Biochemist: A glutamate on one of the target's helices stands out in this site, hydrogen-bonded to both CDR1 and CDR3 of our starting nanobody. The target is a nucleotidyltransferase from Sphingomonadaceae.

Its sequence is: MTQAAPARWRQRLAHYDKAVALLEEAFALGGTRPLSELEKAGLVQRFEIAWELGWKLMADYLLAEGSPPETVTSASVIRSAFAAGIIADGDAWMAASKLRHQLSHTHDVTVRDAELAAIEATHLRTLEAFRDAMIERGG

The nanobody starts as: EVQLVESGGGLVQPGGSLTLSCAASGFTISDYNMAWYRQAPGKKRELVAFILITGFAYYMDSVKGRFTISRDNAKNSVYLQMNSLRAEDTAVYYCAAGPPGGPPDSWGQGTLVTVSS

How do they fit together?

Structural biologist: The structures and binding effects here are all model predictions, so experiments might show something different. Numbering runs sequentially along each chain, with no antibody scheme. Your glutamate is Glu120, and it bonds to the nanobody's Asn33 and the backbone of its Gly101. The site is mostly helical, with one patch around the target's Glu24 to Thr32 and another around Glu120 to Glu128.

Biochemist: What does G101M do in CDR3?

Structural biologist: That mutant ranks better than the start. Met101 keeps the backbone hydrogen bond to the target's Glu120 and adds a side chain that rests against Phe27, Leu43, Leu116 and Ala117. Covering this hydrophobic patch, which glycine cannot reach, probably explains the gain. The nanobody's Pro100 also picks up the target's Ala117, while Ile53 eases away from the target's Ala121. This becomes the working design, against which we compare until another replaces it.

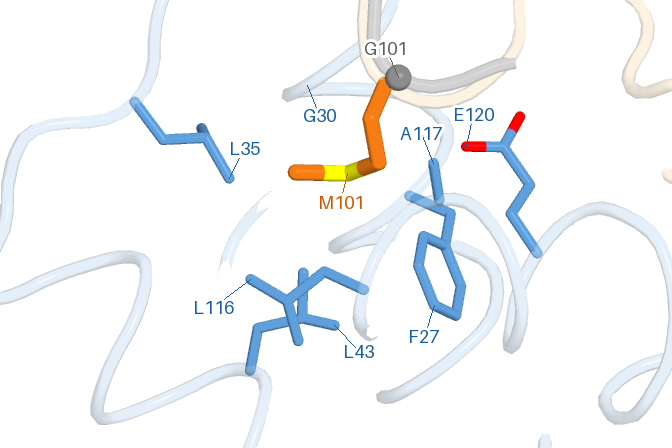
G101M, with the old residue in gray, the new side chain in orange and target residues in blue, including Phe27, Leu43, Leu116, Ala117 and Glu120. Each close-up shows one of several predicted models, with close polar atoms joined by dashes; the text counts only contacts that most of the models share.

Biochemist: And I53W, in CDR2?

Structural biologist: It is predicted to bind more weakly. Ile53 only grazes the target's Ala121 and Arg125, whereas tryptophan lies against both and against Glu120, whose backbone it hydrogen-bonds. Meanwhile the nanobody's Pro100 loses the target's Ala117. The bulky ring may disturb the seating of CDR3, though the local contacts alone would suggest a gain. Ile53 stays.

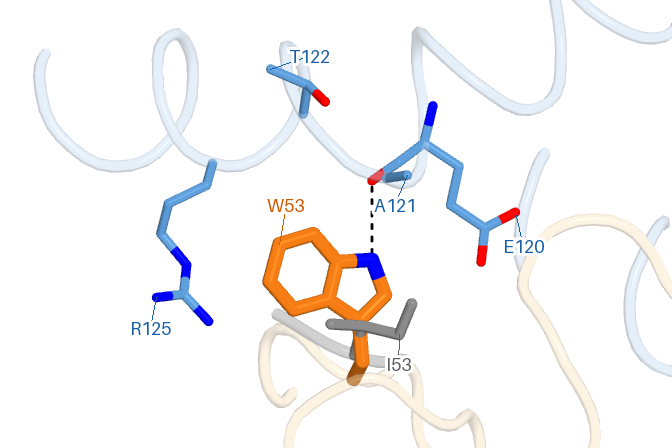
I53W beside the target's Glu120, Ala121, Thr122 and Arg125.

Biochemist: F56K trades an aromatic ring for a charge. How does it fare?

Structural biologist: The predicted effect is positive. Phe56 touches the target's Glu24, Glu25 and Ala28, and lysine keeps only Glu24. However, the nanobody's Tyr58 now reaches the target's Glu25 and hydrogen-bonds to the backbone of Glu24 and Glu25. Removing the ring plausibly lets that tyrosine settle onto the helix, and a positive charge may suit the acidic surroundings. Lys56 joins Met101 in the working design.

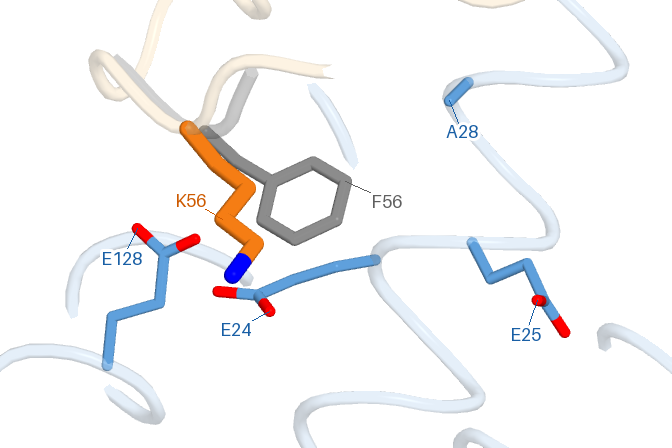
F56K with the target's Glu24, Glu25, Ala28 and Glu128.

Biochemist: What about L52Y?

Structural biologist: The calculation strongly disfavors it. Leu52 sits against the target's Glu24 and Phe27. The tyrosine mutant has no reliably predicted binding arrangement, so I cannot describe its contacts. My inference is that the longer, rigid side chain does not fit the space, and leucine is retained.

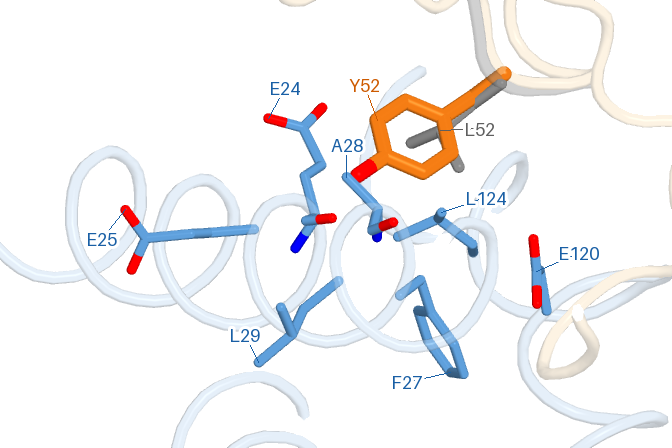
L52Y, overlaid on the earlier design's pose, near the target's Glu24, Phe27, Ala28 and Leu124.

Biochemist: Back in CDR3, what happens with P100R?

Structural biologist: It ranks far worse. Pro100 lies across the target's Ala117, Glu120 and Ala121, and arginine gives up Ala117. A new hydrogen bond from the nanobody's Ile53 backbone to the target's Arg125 does not make up the difference. So small a contact change hardly explains so large a drop, but proline may also hold the loop in a useful shape. We keep it.

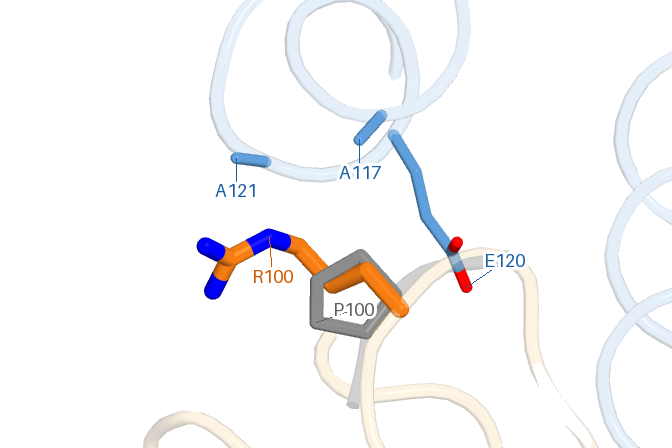
P100R next to the target's Ala117, Glu120 and Ala121.

Biochemist: And arginine in CDR2, with Y58R?

Structural biologist: That mutant is predicted to bind much more weakly. Tyr58 contacts the target's Glu24, Glu25 and Ala28 and bonds to the backbone of those glutamates. Arginine merely leans on Glu25, without the hydrogen bonds. The nanobody's Lys56 also ends up near the target's Arg131, where like charges could repel. Acidic neighbors apparently do not guarantee that a positive residue helps, and the working design is unchanged.

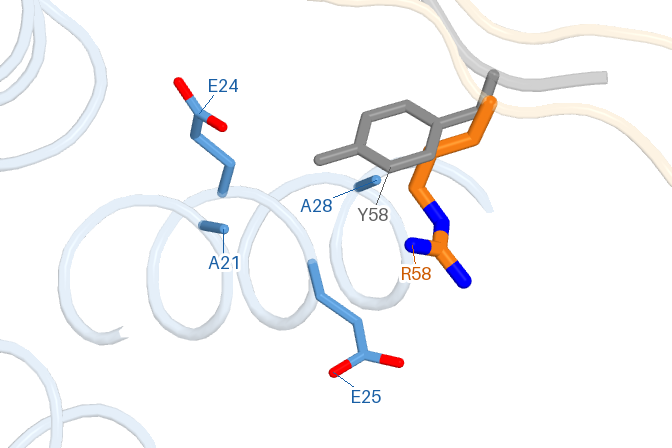
Y58R alongside the target's Ala21, Glu24, Glu25 and Ala28.

Biochemist: How does Y58I compare with the working design?

Structural biologist: It is computed to be unfavorable, so tyrosine stays. Isoleucine holds on to the target's Glu25 and Ala28 but loses Glu24, and its side chain cannot form hydrogen bonds. Keeping nonpolar contact with Ala28 may be why it costs less than arginine.

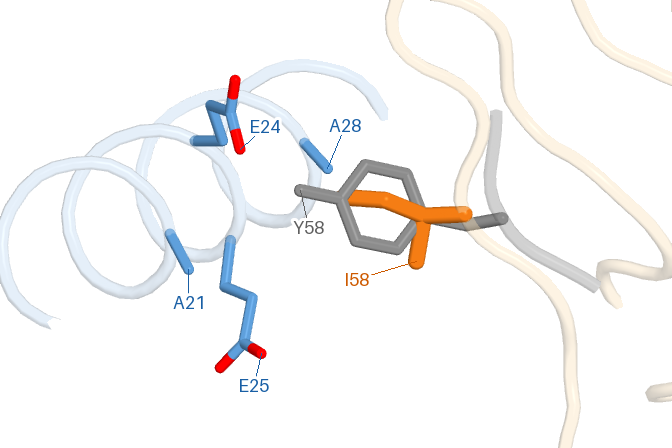
Y58I with the target's Ala21, Glu24, Glu25 and Ala28.

Biochemist: What does P100N give?

Structural biologist: The predicted effect is strongly negative. Proline's fit over the target's Ala117, Glu120 and Ala121 gives way to a complex too uncertain to interpret. Both a long charged replacement and a short neutral one fare badly, which suggests that the compact, rigid ring itself matters. Pro100 remains.

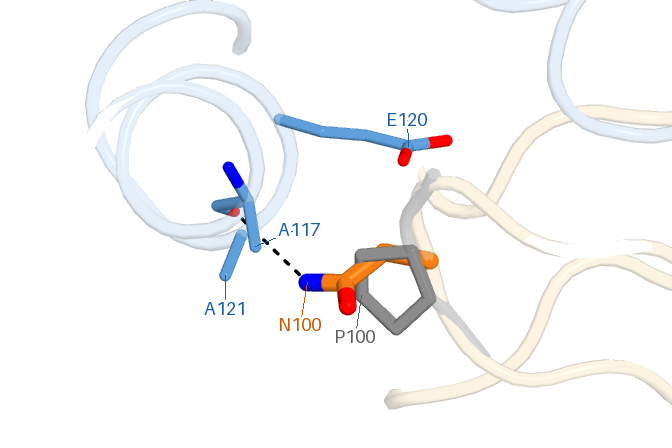
P100N near the target's Ala117, Glu120 and Ala121.

Biochemist: I53L swaps one isomer for another. What is the result?

Structural biologist: It is predicted to bind more tightly. Isoleucine, whose contacts shift somewhat between predictions, here rests on the target's Ala121, and leucine reaches Glu120 as well. Moving the branch one carbon farther from the backbone probably gives a closer fit to the helix without extra bulk. The working design now carries Leu53, Lys56 and Met101.

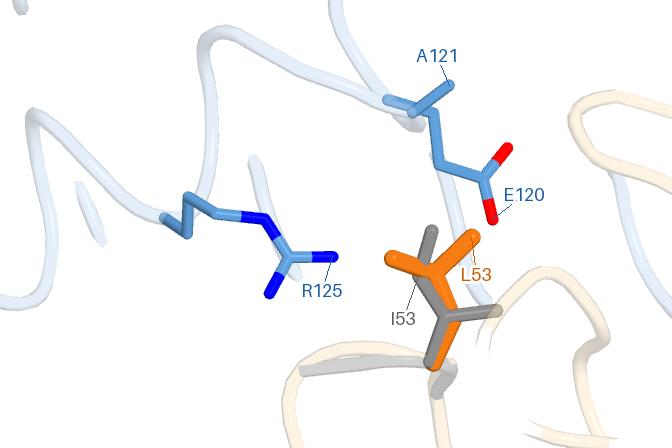
I53L beside the target's Glu120, Ala121 and Arg125.

Biochemist: What about F50S, at the start of CDR2?

Structural biologist: It ranks worse and is set aside. Phe50 covers the target's Ala28, Gly31 and Thr32, whereas serine makes no lasting contact. Those small residues likely leave a shallow surface that suits a broad aromatic ring.

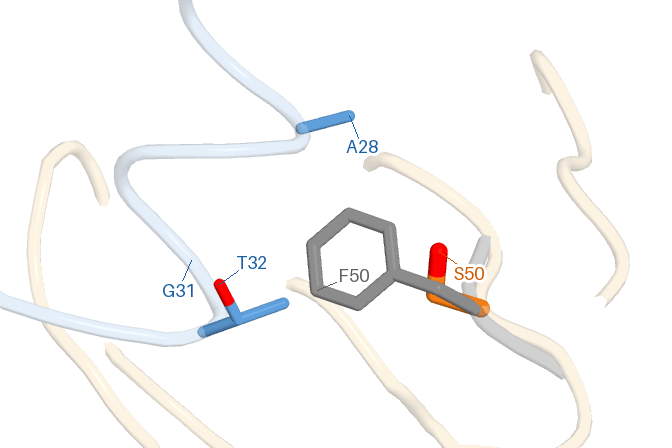
F50S with the target's Ala28, Gly31 and Thr32.

Biochemist: And the mutation L53D?

Structural biologist: It is computed to be highly unfavorable. Leucine lies against the target's Glu120 and Ala121, but with aspartate the nanobody cannot be placed with any certainty. A negative charge beside Glu120, along with the loss of nonpolar surface, is a plausible cause. Leu53 is kept.

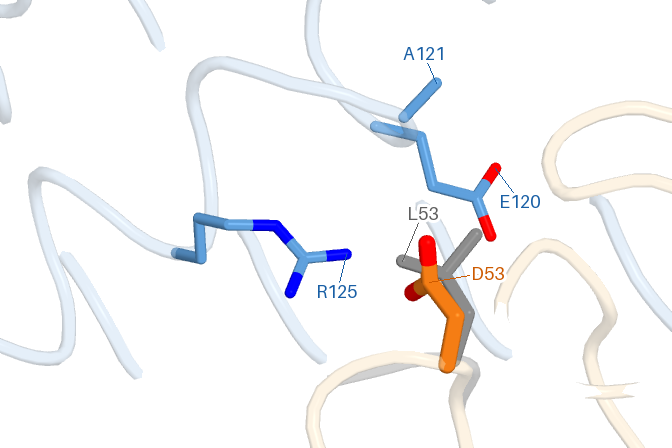
L53D, overlaid on the earlier design's pose, with the target's Glu120, Ala121 and Arg125.

Biochemist: How does F50T come out?

Structural biologist: It ranks far worse than the working design. Threonine fails to maintain the ring's contacts with the target's Ala28, Gly31 and Thr32, and the nanobody's Tyr58 also loses its hydrogen bond to the target's Glu24 backbone. That indirect loss may explain why the penalty exceeds serine's. Phenylalanine stays.

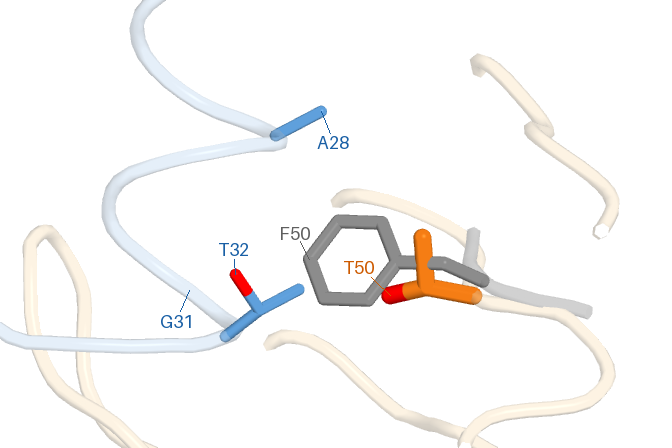
F50T near the target's Ala28, Gly31 and Thr32.

Biochemist: And proline there, F50P?

Structural biologist: The calculation disfavors it, so it is not carried forward. Proline has no persistent contact with the target, leaving Ala28, Gly31 and Thr32 without the aromatic ring. Since proline is nonpolar and serine and threonine are polar, the shared problem seems to be reach.

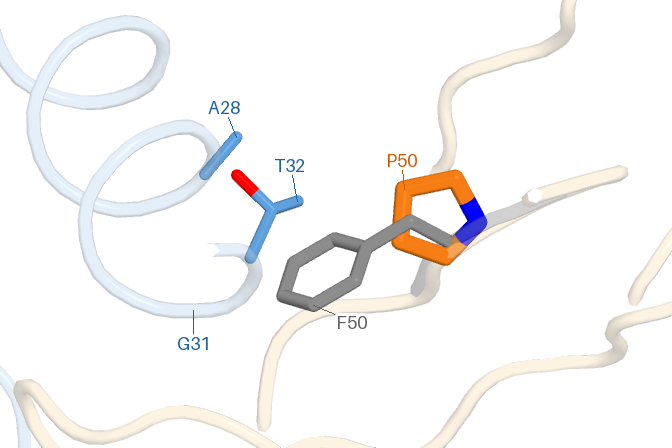
F50P alongside the target's Ala28, Gly31 and Thr32.

Biochemist: What does L53T do?

Structural biologist: This mutant is predicted to bind far more weakly. Where leucine sits on the target's Glu120 and Ala121, threonine only brushes Glu120 and Arg125, and the nanobody's Pro100 slips off the target's Ala117. Threonine is probably too short and polar. Taken with tryptophan, aspartate and isoleucine, it points to a medium-sized aliphatic side chain, so leucine remains.

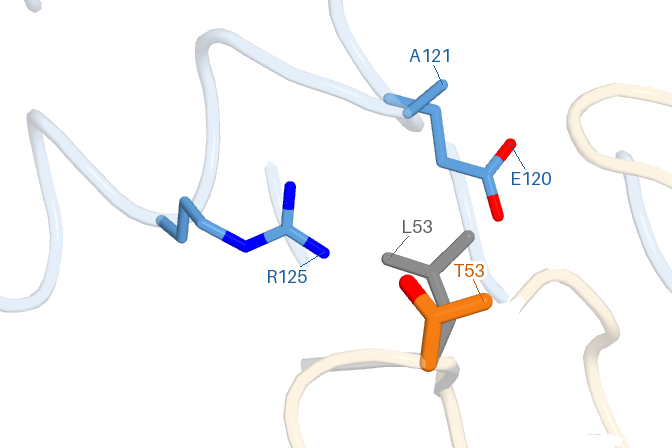
L53T next to the target's Glu120, Ala121 and Arg125.

Biochemist: And Y58G?

Structural biologist: It is heavily disfavored by the calculation, and no dependable bound structure emerges. Glycine has no side chain to cover the target's Ala28 or bond to the backbone of Glu24 and Glu25, and it may loosen CDR2 too. As with arginine and isoleucine, the likely cost is losing tyrosine's combination of ring and hydroxyl. Tyr58 stays.

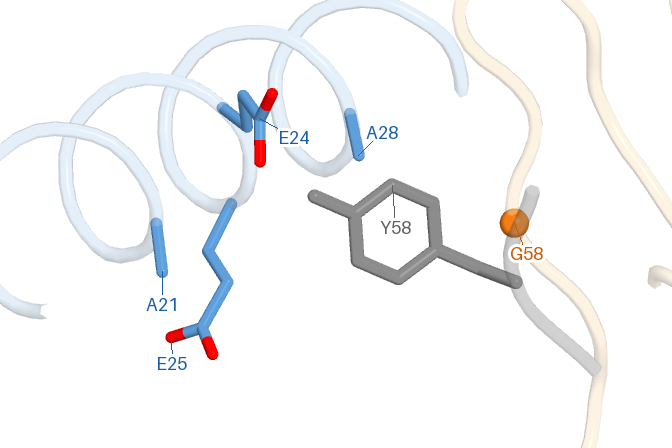
Y58G with the target's Ala21, Glu24, Glu25 and Ala28.

Biochemist: Which design ranks best overall?

Structural biologist: The one carrying I53L, F56K and G101M. It ranks far better than the start, and its interface is predicted with confidence.

Its sequence is: EVQLVESGGGLVQPGGSLTLSCAASGFTISDYNMAWYRQAPGKKRELVAFILLTGKAYYMDSVKGRFTISRDNAKNSVYLQMNSLRAEDTAVYYCAAGPPMGPPDSWGQGTLVTVSS

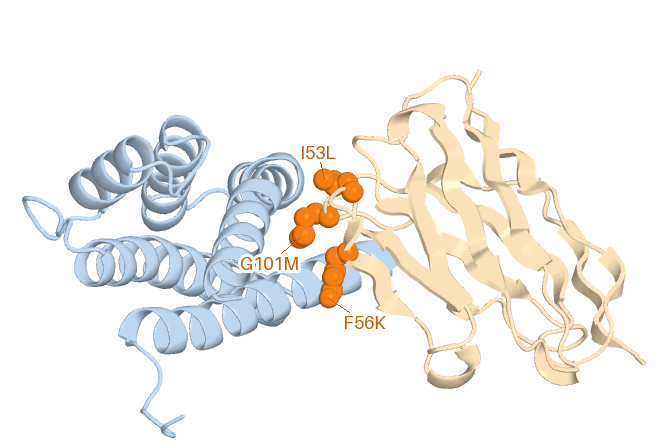
The whole final complex, with the target in pale blue, the nanobody in pale orange and the side chains that differ from the start as orange spheres.

Biochemist: So what does this target want from a binder?

Structural biologist: In CDR3, the predictions favor a flexible hydrophobic side chain like Met101, reaching the target's Phe27, Leu35, Leu43, Leu116 and Ala117, with proline beside it at position 100. In CDR2, they favor an aromatic ring at 50, leucines at 52 and 53, and tyrosine at 58 to bond to the helix backbone. Lysine is preferred to phenylalanine at 56, perhaps because it leaves that tyrosine room. The nanobody's Asn33 and Thr54 hydrogen-bond to the target's Glu120 and Glu128, respectively, though no mutant tests them.

The predictions argue against small residues at 50, tyrosine at 52, bulky or short polar residues at 53, and replacing Tyr58 or Pro100. Despite the site's many glutamates, arginine is strongly disfavored at both of those last positions. What the calculation favors is closely fitted nonpolar contact, supported by well-placed hydrogen bonds.